The target is a bacterial RidA family protein: MDAITRYEIHEGWAHAGMVAAGGLVFVSYCVGRTTGTTTEQVHGALDTLEARLATIGLSLTHVVQVDALFADIWEIPAMEAVFRERFTAGYPARKSIQTAFAHEGLRFQLDAVAHRGVAAP

The starting nanobody, numbered sequentially along its chain: QVQLVETGGGLVQPGGSLRLSCTASGFPKLLYYMNWVRQAPGKGLEWLSLISPLRKSTSYADSVKGRFTISRDNAKNTLYLQMNSLQPDDTAVYFCARASPYLPADTPEFLEHWGQGTQVTVSS

Co-folded model of the target and the binder:
Amino acid sequence: MDAITRYEIHEGWAHAGMVAAGGLVFVSYCVGRTTGTTTEQVHGALDTLEARLATIGLSLTHVVQVDALFADIWEIPAMEAVFRERFTAGYPARKSIQTAFAHEGLRFQLDAVAHRGVAAP
Amino acid sequence: QVQLVETGGGLVQPGGSLRLSCTASGFPKLLYYMNWVRQAPGKGLEWLSLISPLRKSTSYADSVKGRFTISRDNAKNTLYLQMNSLQPDDTAVYFCARASPYLPADTPEFLEHWGQGTQVTVSS
């Protein structure tokens, strides 16, 4: 599996939404809505991630890494509660950082890496 | 090519109901946040509701909560808006719109594909 495949190309942003290489799929940032609590926005971002993975036959069970970005880093526990609910076949590796966002009202954003293999029993 | 076509608008008396449909073509699955937005005469765009791609999570503007229900049938690539208890100030052109997966899903300025709209008129 030596080929690099790029999905969801947006020429205006010089951006590929997903890049598959060597069994890994690198998923660009996912957001949901700009309203609601951090808990609701974490669900929204995961819904976006899940939908994008579904276009290539993958699911949240294939996610091996998440970079979680917060407007307020003290809201990590809210994200963790959602992750316990949504990652039912094992948790991804995770980095959590606080940052400024380009969109007013946004409290949470993620990007992810998935693997095309199945999880070991 | 992505196309969204709204149907189901029309004239209705106050207190009445309508069901709008939005049918998508030009992509194999409607795996996106989908929105309803309206524009009353002489007014700006008003976001009404959104629905998540796969989990049927929904959100509503306060002005329509409890009266309007968004739903989707992904097998038919169709989005619905059930509108109950309609009042004259619900008179507007109603649009469906697909959110970009890279931008906030509930911000009308960032919705990437729009239908041409369907007129709803609530009048006695």
């Amino acid at each position: 599996m030596d080929a690099i495949t790029r999905y969801e190309i947006h020429e205006g942003w010089a951006h590929a939404g997903m890049v598959a290489a060597g069994g890994l799929v690198f998923v660009s940032y996912c957001v949901g809505r700009t309203t609601g609590t951090t808990t609701e926005q974490v669900h929204g971002a995961l819904d976006t991630l899940e939908a994008r993975l579904a276009t290539i036959g993958l699911s949240l069970t294939h996610v091996v890494q998440v970079d979680a970005l917060f407007a307020d880093i003290w809201e990590i526990p809210a994200m963790e509660a959602v992750f316990r609910e949504r990652f039912t076949a094992g948790y991804p590796a995770r980095k959590s950082i606080q940052t400024a966002f380009a969109h007013e009202g946004l409290r949470f954003q993620l990007d992810a890496v998935a693997h095309r293999g199945v999880a070991a029993p | 090519q992505v196309q969204l076509v709204e149907t189901g608008g029309g004239l209705v008396q106050p207190g009445g109901s309508l069901r709008l449909s939005c049918t998508a073509s030009g992509f194999p699955k409607l795996l996106y946040y989908m929105n309803w937005v309206r524009q009353a005469p002489g007014k700006g765009l008003e976001w009404l509701s959104l629905i998540s791609p796969l989990r049927k999570s929904t959100s509503y503007a306060d002005s329509v909560k409890g009266r309007f229900t968004i739903s989707r049938d992904n097998a038919k690539n169709t989005l619905y808006l059930q509108m109950n208890s309609l009042q004259p100030d619900d008179t507007a052109v109603y649009f469906c719109a697909r959110a970009s997966p890279y931008l906030p899903a509930d911000t009308p300025e960032f919705l990437e594909h729009w239908g041409q709209g369907t007129q709803v008129t609530v009048s006695s």

Every structure and binding outcome here comes from prediction, and none from measurement.

## Design 1: L31K

Binder L31, in CDR1, becomes a positively charged lysine. The starting design has no reliably predicted pose, so the leucine's contacts are unknown. Predicted affinity decreases, and L31 stays. The variant cannot be placed on the target either, leaving no contacts to explain the result.

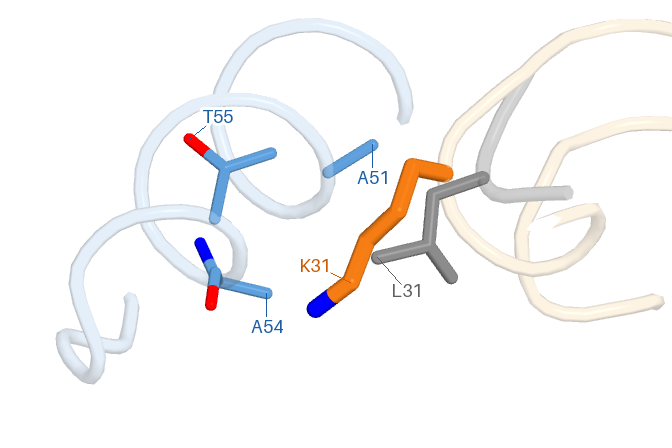
L31K, with the old side chain in gray, the new one in orange, and target A51, A54 and T55 in blue. Only one of the repeated predictions is pictured each time, with dashes for its possible hydrogen bonds; only those that persist from model to model count as bonds in the text.

## Design 2: L31V

The same leucine becomes valine, which is also hydrophobic but shorter and branched nearer the backbone. This design underperforms the start in silico and is dropped. Its pose is again uncertain, but with both lysine and valine falling short, leucine's shape may matter as well as its hydrophobicity.

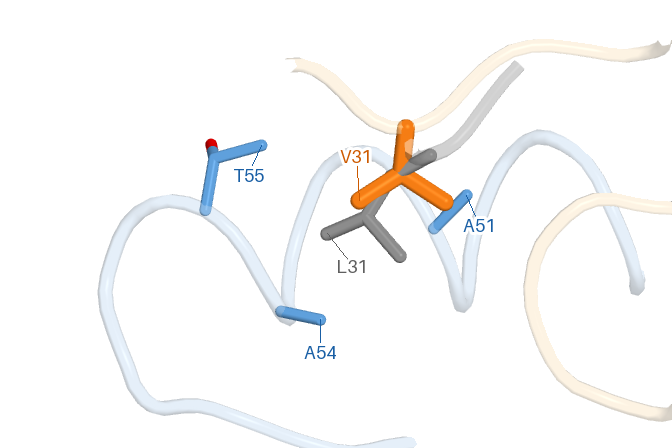
L31V beside target A51, A54 and T55.

## Design 3: D106G

In the binder's CDR3, D106 gives way to glycine, with no known contacts to go on. The mutation is predicted to be deleterious, so the start remains the best design so far. No dependable pose emerges. Losing the carboxylate or loosening the loop could each be responsible.

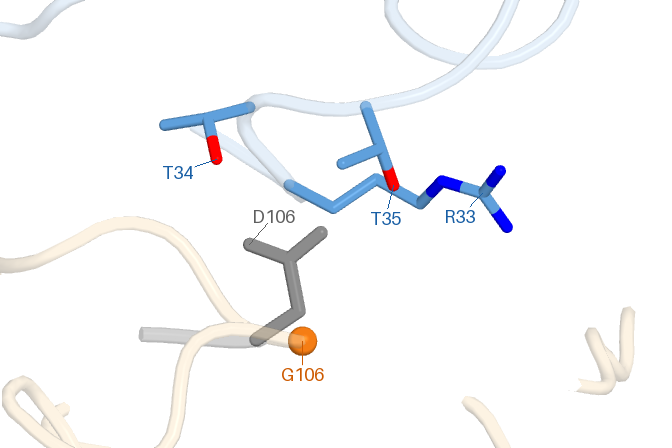
D106G with target R33, T34 and T35.

## Design 4: S100T

S100T adds a methyl group to a CDR3 serine whose contacts are likewise unknown. Predicted affinity increases, and the mutation is carried forward. The nanobody now takes a defined position on the target, although T100 itself makes no consistent contact. Any benefit may be indirect, perhaps through the branched side chain limiting the shapes that this version of the loop can adopt.

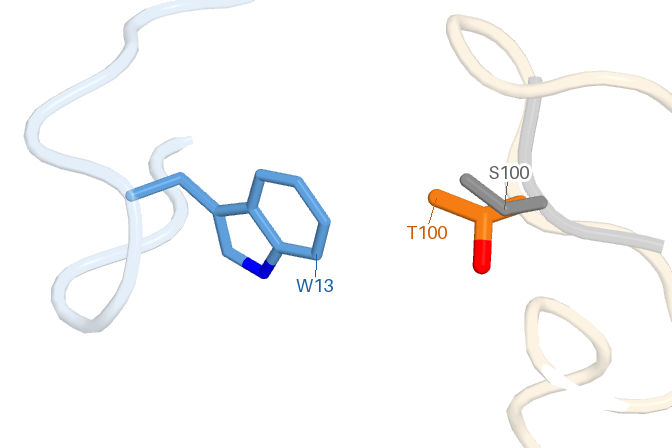
S100T near target W13.

## Design 5: S57E

Binder S57, a CDR2 residue that grazes target D47, becomes glutamate. Compared with the S100T design, this is predicted to impair binding, and serine stays. The pose becomes uncertain. A longer, negatively charged side chain beside the target's aspartate would plausibly be repelled.

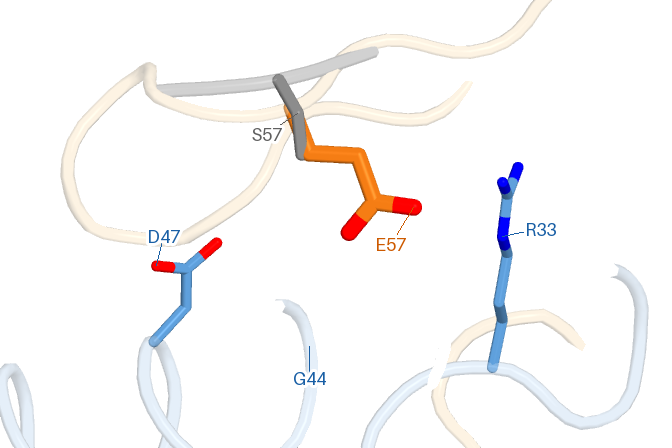
S57E with target R33, G44 and D47.

## Design 6: S52R and A105L

Two small binder residues are enlarged together, by S52R in CDR2 and A105L in CDR3. S52 lightly contacts target D47, while A105 forms a backbone-to-backbone hydrogen bond with target G32. Predicted affinity decreases sharply, and neither mutation is kept. The complex no longer has a reliable pose. Arginine could in principle pair with the aspartate, but either larger side chain may crowd a close approach, and their effects cannot be separated.

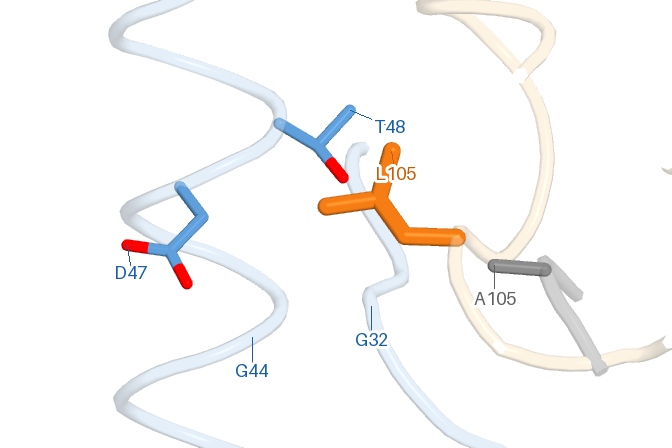
A105L among target G32, G44, D47 and T48.

## Design 7: Y102H

Histidine replaces Y102 in CDR3. The tyrosine rests against target H10 and H15, and its backbone hydrogen-bonds to target Y29. The variant outperforms the best design so far in silico, so Y102H joins S100T.

The histidine still contacts target H10 and H15, adds packing against W13 and hydrogen-bonds to H15, though the bond to Y29 is not seen in this model. Binder A105 also settles against target G32. A smaller ring that can donate or accept hydrogen bonds seems to suit these histidine-rich surroundings.

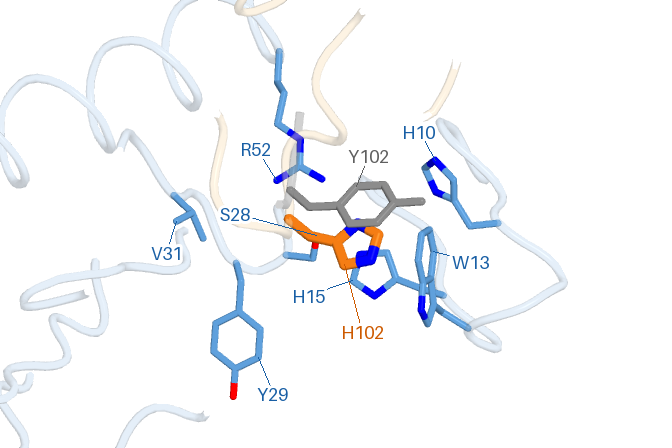
Y102H surrounded by target H10, W13, H15, Y29 and R52.

## Design 8: T100Y

Binder T100, which now lies against target W13, becomes tyrosine. The mutation is predicted to be strongly deleterious, and T100 is retained. The nanobody cannot be positioned with confidence. Stacking a ring on the tryptophan might look attractive, but there is probably too little room here for one.

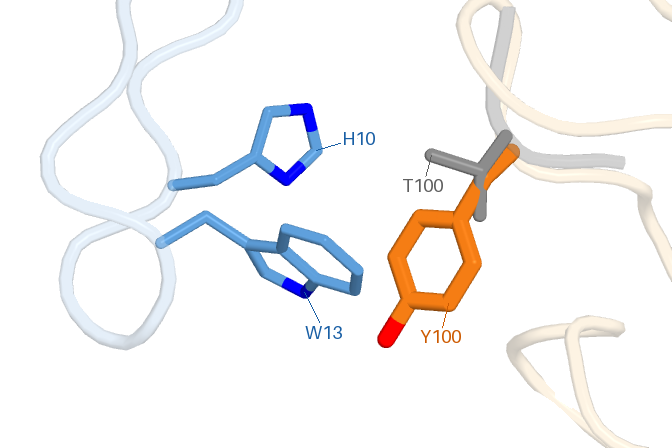
T100Y beside target H10 and W13.

## Design 9: Y33W and H102F

This design combines Y33W in CDR1 with H102F in CDR3. Y33 contacts target G32 and hydrogen-bonds to the backbone of target G44. H102 sits among target H10, W13 and H15, with a hydrogen bond to H15. The pair is predicted to be roughly neutral, and the best design so far is unchanged.

Binder W33 spreads across target G32, G44 and D47 and hydrogen-bonds to T48. F102 gives up target W13 and the bond to H15, but reaches G17 and R52 and regains the backbone bond to Y29. Binder S52 also presses closer to target D47. The mutations may each matter little, or a gain from one may offset a loss from the other.

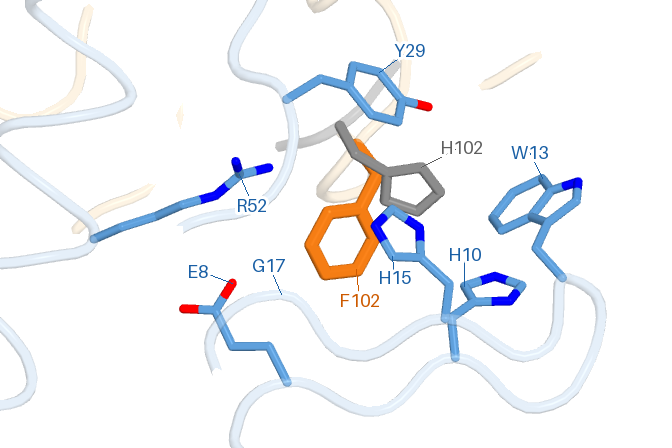
H102F with target H10, W13, H15, G17, Y29 and R52.

## Design 10: Y33Q and L50P

Glutamine replaces binder Y33, which contacts target G32 and G44, and proline replaces CDR2 residue L50, which only brushes target R33. The design underperforms by a wide margin in silico, and both mutations are discarded. No trustworthy pose remains. Glutamine removes an aromatic packing surface, while proline removes a backbone NH and may distort the strand leading into CDR2. Either could account for the loss.

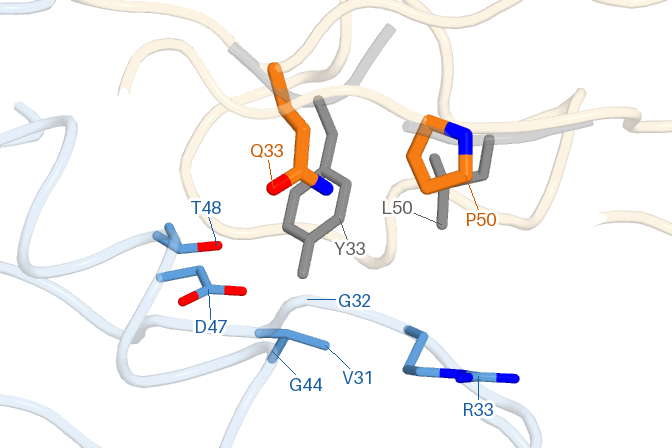
Y33Q and L50P with target G32, R33, G44, D47 and T48.

## Design 11: A105V

Binder A105, nestled against target G32 and hydrogen-bonded to it through the backbone, becomes valine. Predicted affinity decreases, so alanine stays.

The valine preserves both interactions and also reaches target R33, and binder L31 picks up a contact with target A54. However, binder Y33 loses its packing against target G32. The added bulk may disturb a neighbor that shares the same patch, so new contacts need not mean a better fit.

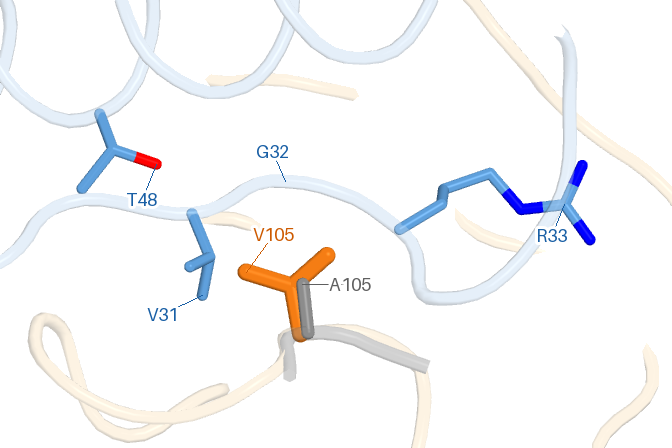
A105V beside target V31, G32, R33 and T48.

## Design 12: D106I

Isoleucine takes the place of binder D106, which lies against target R33 and T34 and hydrogen-bonds to both the backbone and side chain of T34. This is predicted to impair binding severely, and D106 is kept. The variant has no well-defined pose. A hydrocarbon side chain cannot make the aspartate's hydrogen bonds, and together with D106G this suggests that the target loop needs a polar partner.

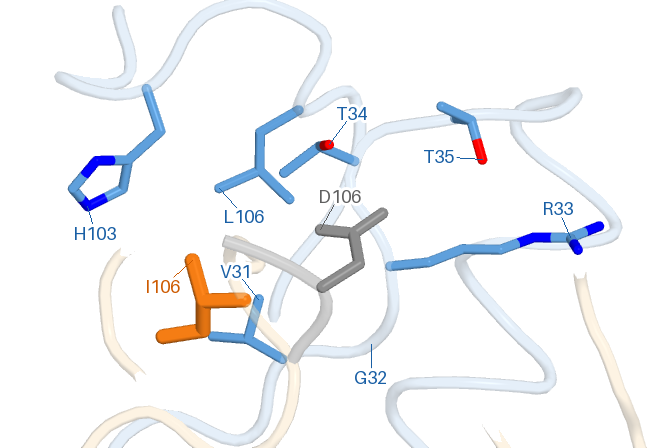
D106I laid onto the earlier design's pose, near target G32, R33, T34 and T35.

## Design 13: L103M

In CDR3, L103 leans on target W13 and is changed to the longer, unbranched methionine. The variant underperforms in silico and is not carried forward. Methionine touches the same tryptophan, so the contacts do not explain the difference.

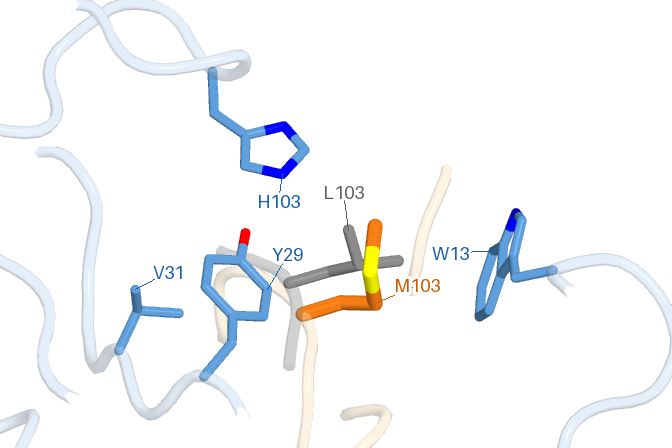
L103M with target W13, Y29, V31 and H103.

## Design 14: K29I and L103G

K29I replaces a CDR1 lysine that has no lasting target contact, and L103G removes the side chain resting on target W13. Together they are predicted to be beneficial, and both enter the best design so far.

I29 makes no consistent contact either, and G103 only skims target Y29 and V31. The gains appear next door: binder P101 forms a backbone hydrogen bond to target R52, and binder H102 contacts target E8 and hydrogen-bonds to its backbone. Binder A105 loses its packing against target G32. Glycine may let CDR3 settle more favorably, but neither mutation is tested alone, so neither can take the credit.

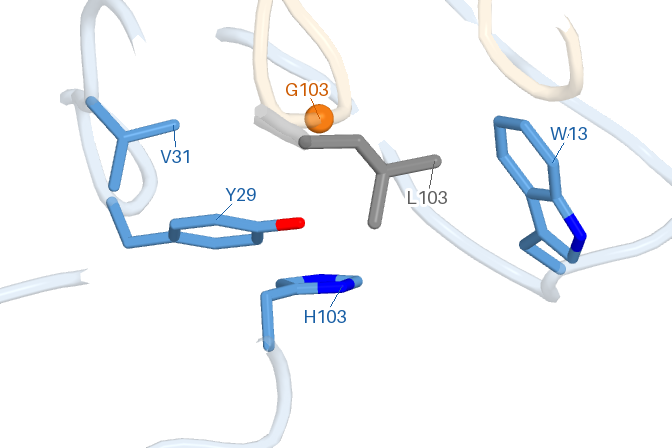
L103G with target W13, Y29, V31 and H103.

## Design 15: P53N

Binder P53, in CDR2, sits against D47 and A51 on a target helix and is mutated to asparagine. Predicted affinity decreases steeply, and proline is retained.

The asparagine contacts target D47 and hydrogen-bonds to its backbone, but no longer reaches A51. Farther away, binder Y33 loses its interactions with target G32 and G44, and binder S59 loses a hydrogen bond to target R33. Proline's rigid ring probably holds CDR2 in a shape that supports these surrounding contacts.

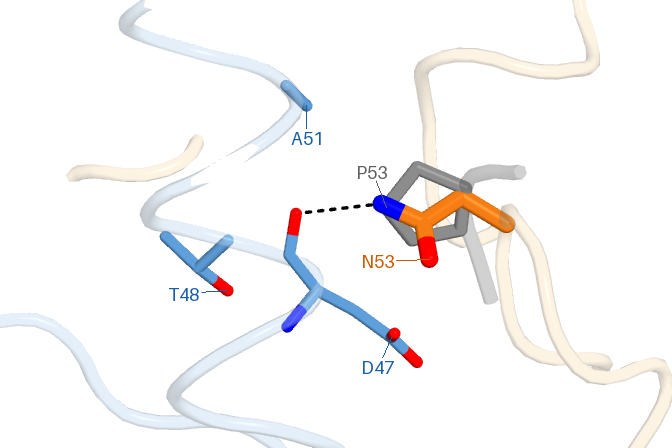
P53N beside target D47, T48 and A51.

## Design 16: Y33W

Y33W is now made alone, replacing the tyrosine that contacts target G32 and bonds to the backbone of target G44. It is predicted to improve binding and is carried forward.

The tryptophan covers both target glycines and hydrogen-bonds to target T48 instead, while binder S59 loses its packing against target R33. Glycines leave the backbone exposed, which likely suits a broad, flat indole with an NH to donate. The result hints that H102F offset a gain in design 9, though the two backgrounds also differ at binder positions 29 and 103.

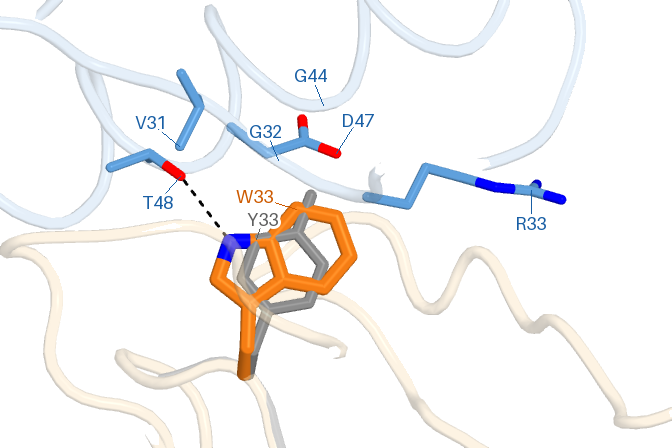
Y33W among target G32, R33, G44, D47 and T48.

## Design 17: T100S

Binder T100, in contact with target W13, returns to the starting serine. Predicted affinity is essentially unchanged, and the best design so far keeps threonine. Serine does not hold the contact with W13, suggesting that it contributes little. The advantage of threonine in design 4 apparently depends on context, perhaps because CDR3 has since changed at positions 102 and 103.

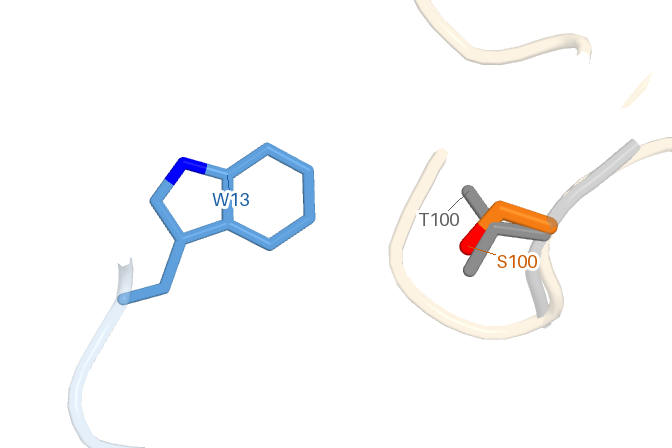
T100S near target W13.

## Design 18: K56G

Glycine replaces K56, a CDR2 lysine with no persistent target contact. The design outperforms the best design so far in silico, and K56G is kept.

G56 does not engage the target either, but other contacts shift. Binder S52 gains a hydrogen bond to target D47, and binder S59 again lies against target R33, while binder L31 and L54 lose contact with target A51. Glycine may allow a turn that lines CDR2 up better with its polar partners.

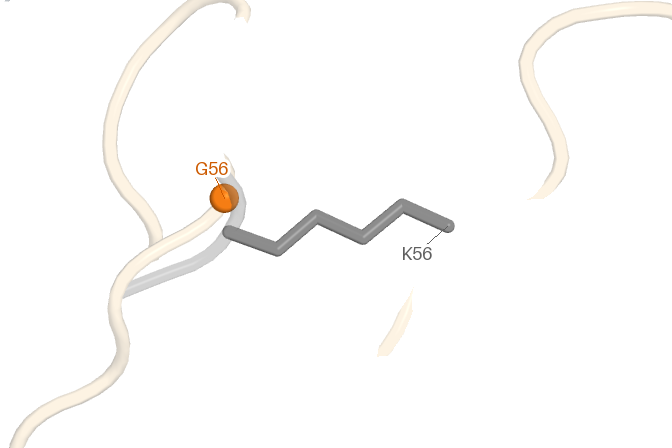
K56G, with no target residue close enough to be drawn.

## The best design and what the target favors

Design 18 is the best overall, with a far higher predicted affinity than the start and a confidently modelled interface. It carries K29I, Y33W, K56G, S100T, Y102H and L103G.

Its sequence: QVQLVETGGGLVQPGGSLRLSCTASGFPILLYWMNWVRQAPGKGLEWLSLISPLRGSTSYADSVKGRFTISRDNAKNTLYLQMNSLQPDDTAVYFCARATPHGPADTPEFLEHWGQGTQVTVSS

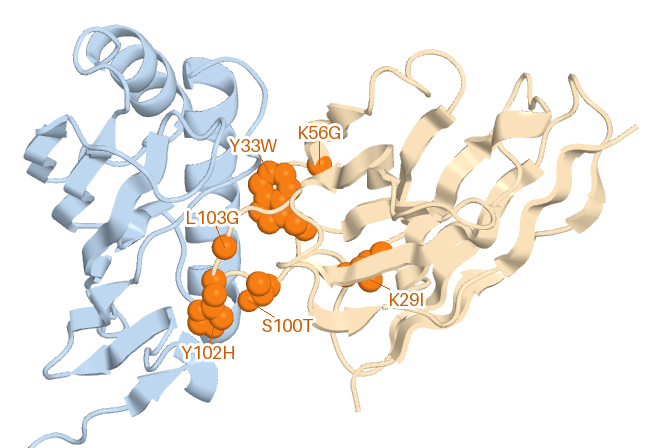
The final complex, with the target in pale blue, the binder in pale orange, and side chains that differ from the start as orange spheres.

The predictions favor a CDR3 that fits closely against the target's loops. At binder position 102 they favor histidine, a compact polar ring that sits among target E8, H10, W13 and H15 and hydrogen-bonds to H15 and the E8 backbone. Position 106 does best as aspartate, hydrogen-bonded to target T34, and position 105 as a small alanine whose backbone pairs with target G32. Binder P101 meets target E8 and R52, P104 meets target V31, T34 and H103, and F110 meets target W13 and H103, although no alternatives are tested at these positions.

Along the target helix, the predictions favor tryptophan at binder position 33, lying over target G44 and nearby G32 and bonding to T48, and proline at position 53, against target D47 and A51. Target D47 also takes a hydrogen bond from binder S52 and a salt bridge from binder R55, though that arginine lies near the like-charged target R86. Binder L54 and S59 extend the interface to target E50 and R33, respectively. Glycine is favored beside these contact residues, at position 56 and, in combination with K29I, at 103.

The predictions argue against added bulk at binder positions 100 and 105, a negative charge at 57, lysine or valine at 31, and the loss of P53 or D106. Overall they favor side chains that fit their own patch of the target while leaving the loops room to make their key hydrogen bonds.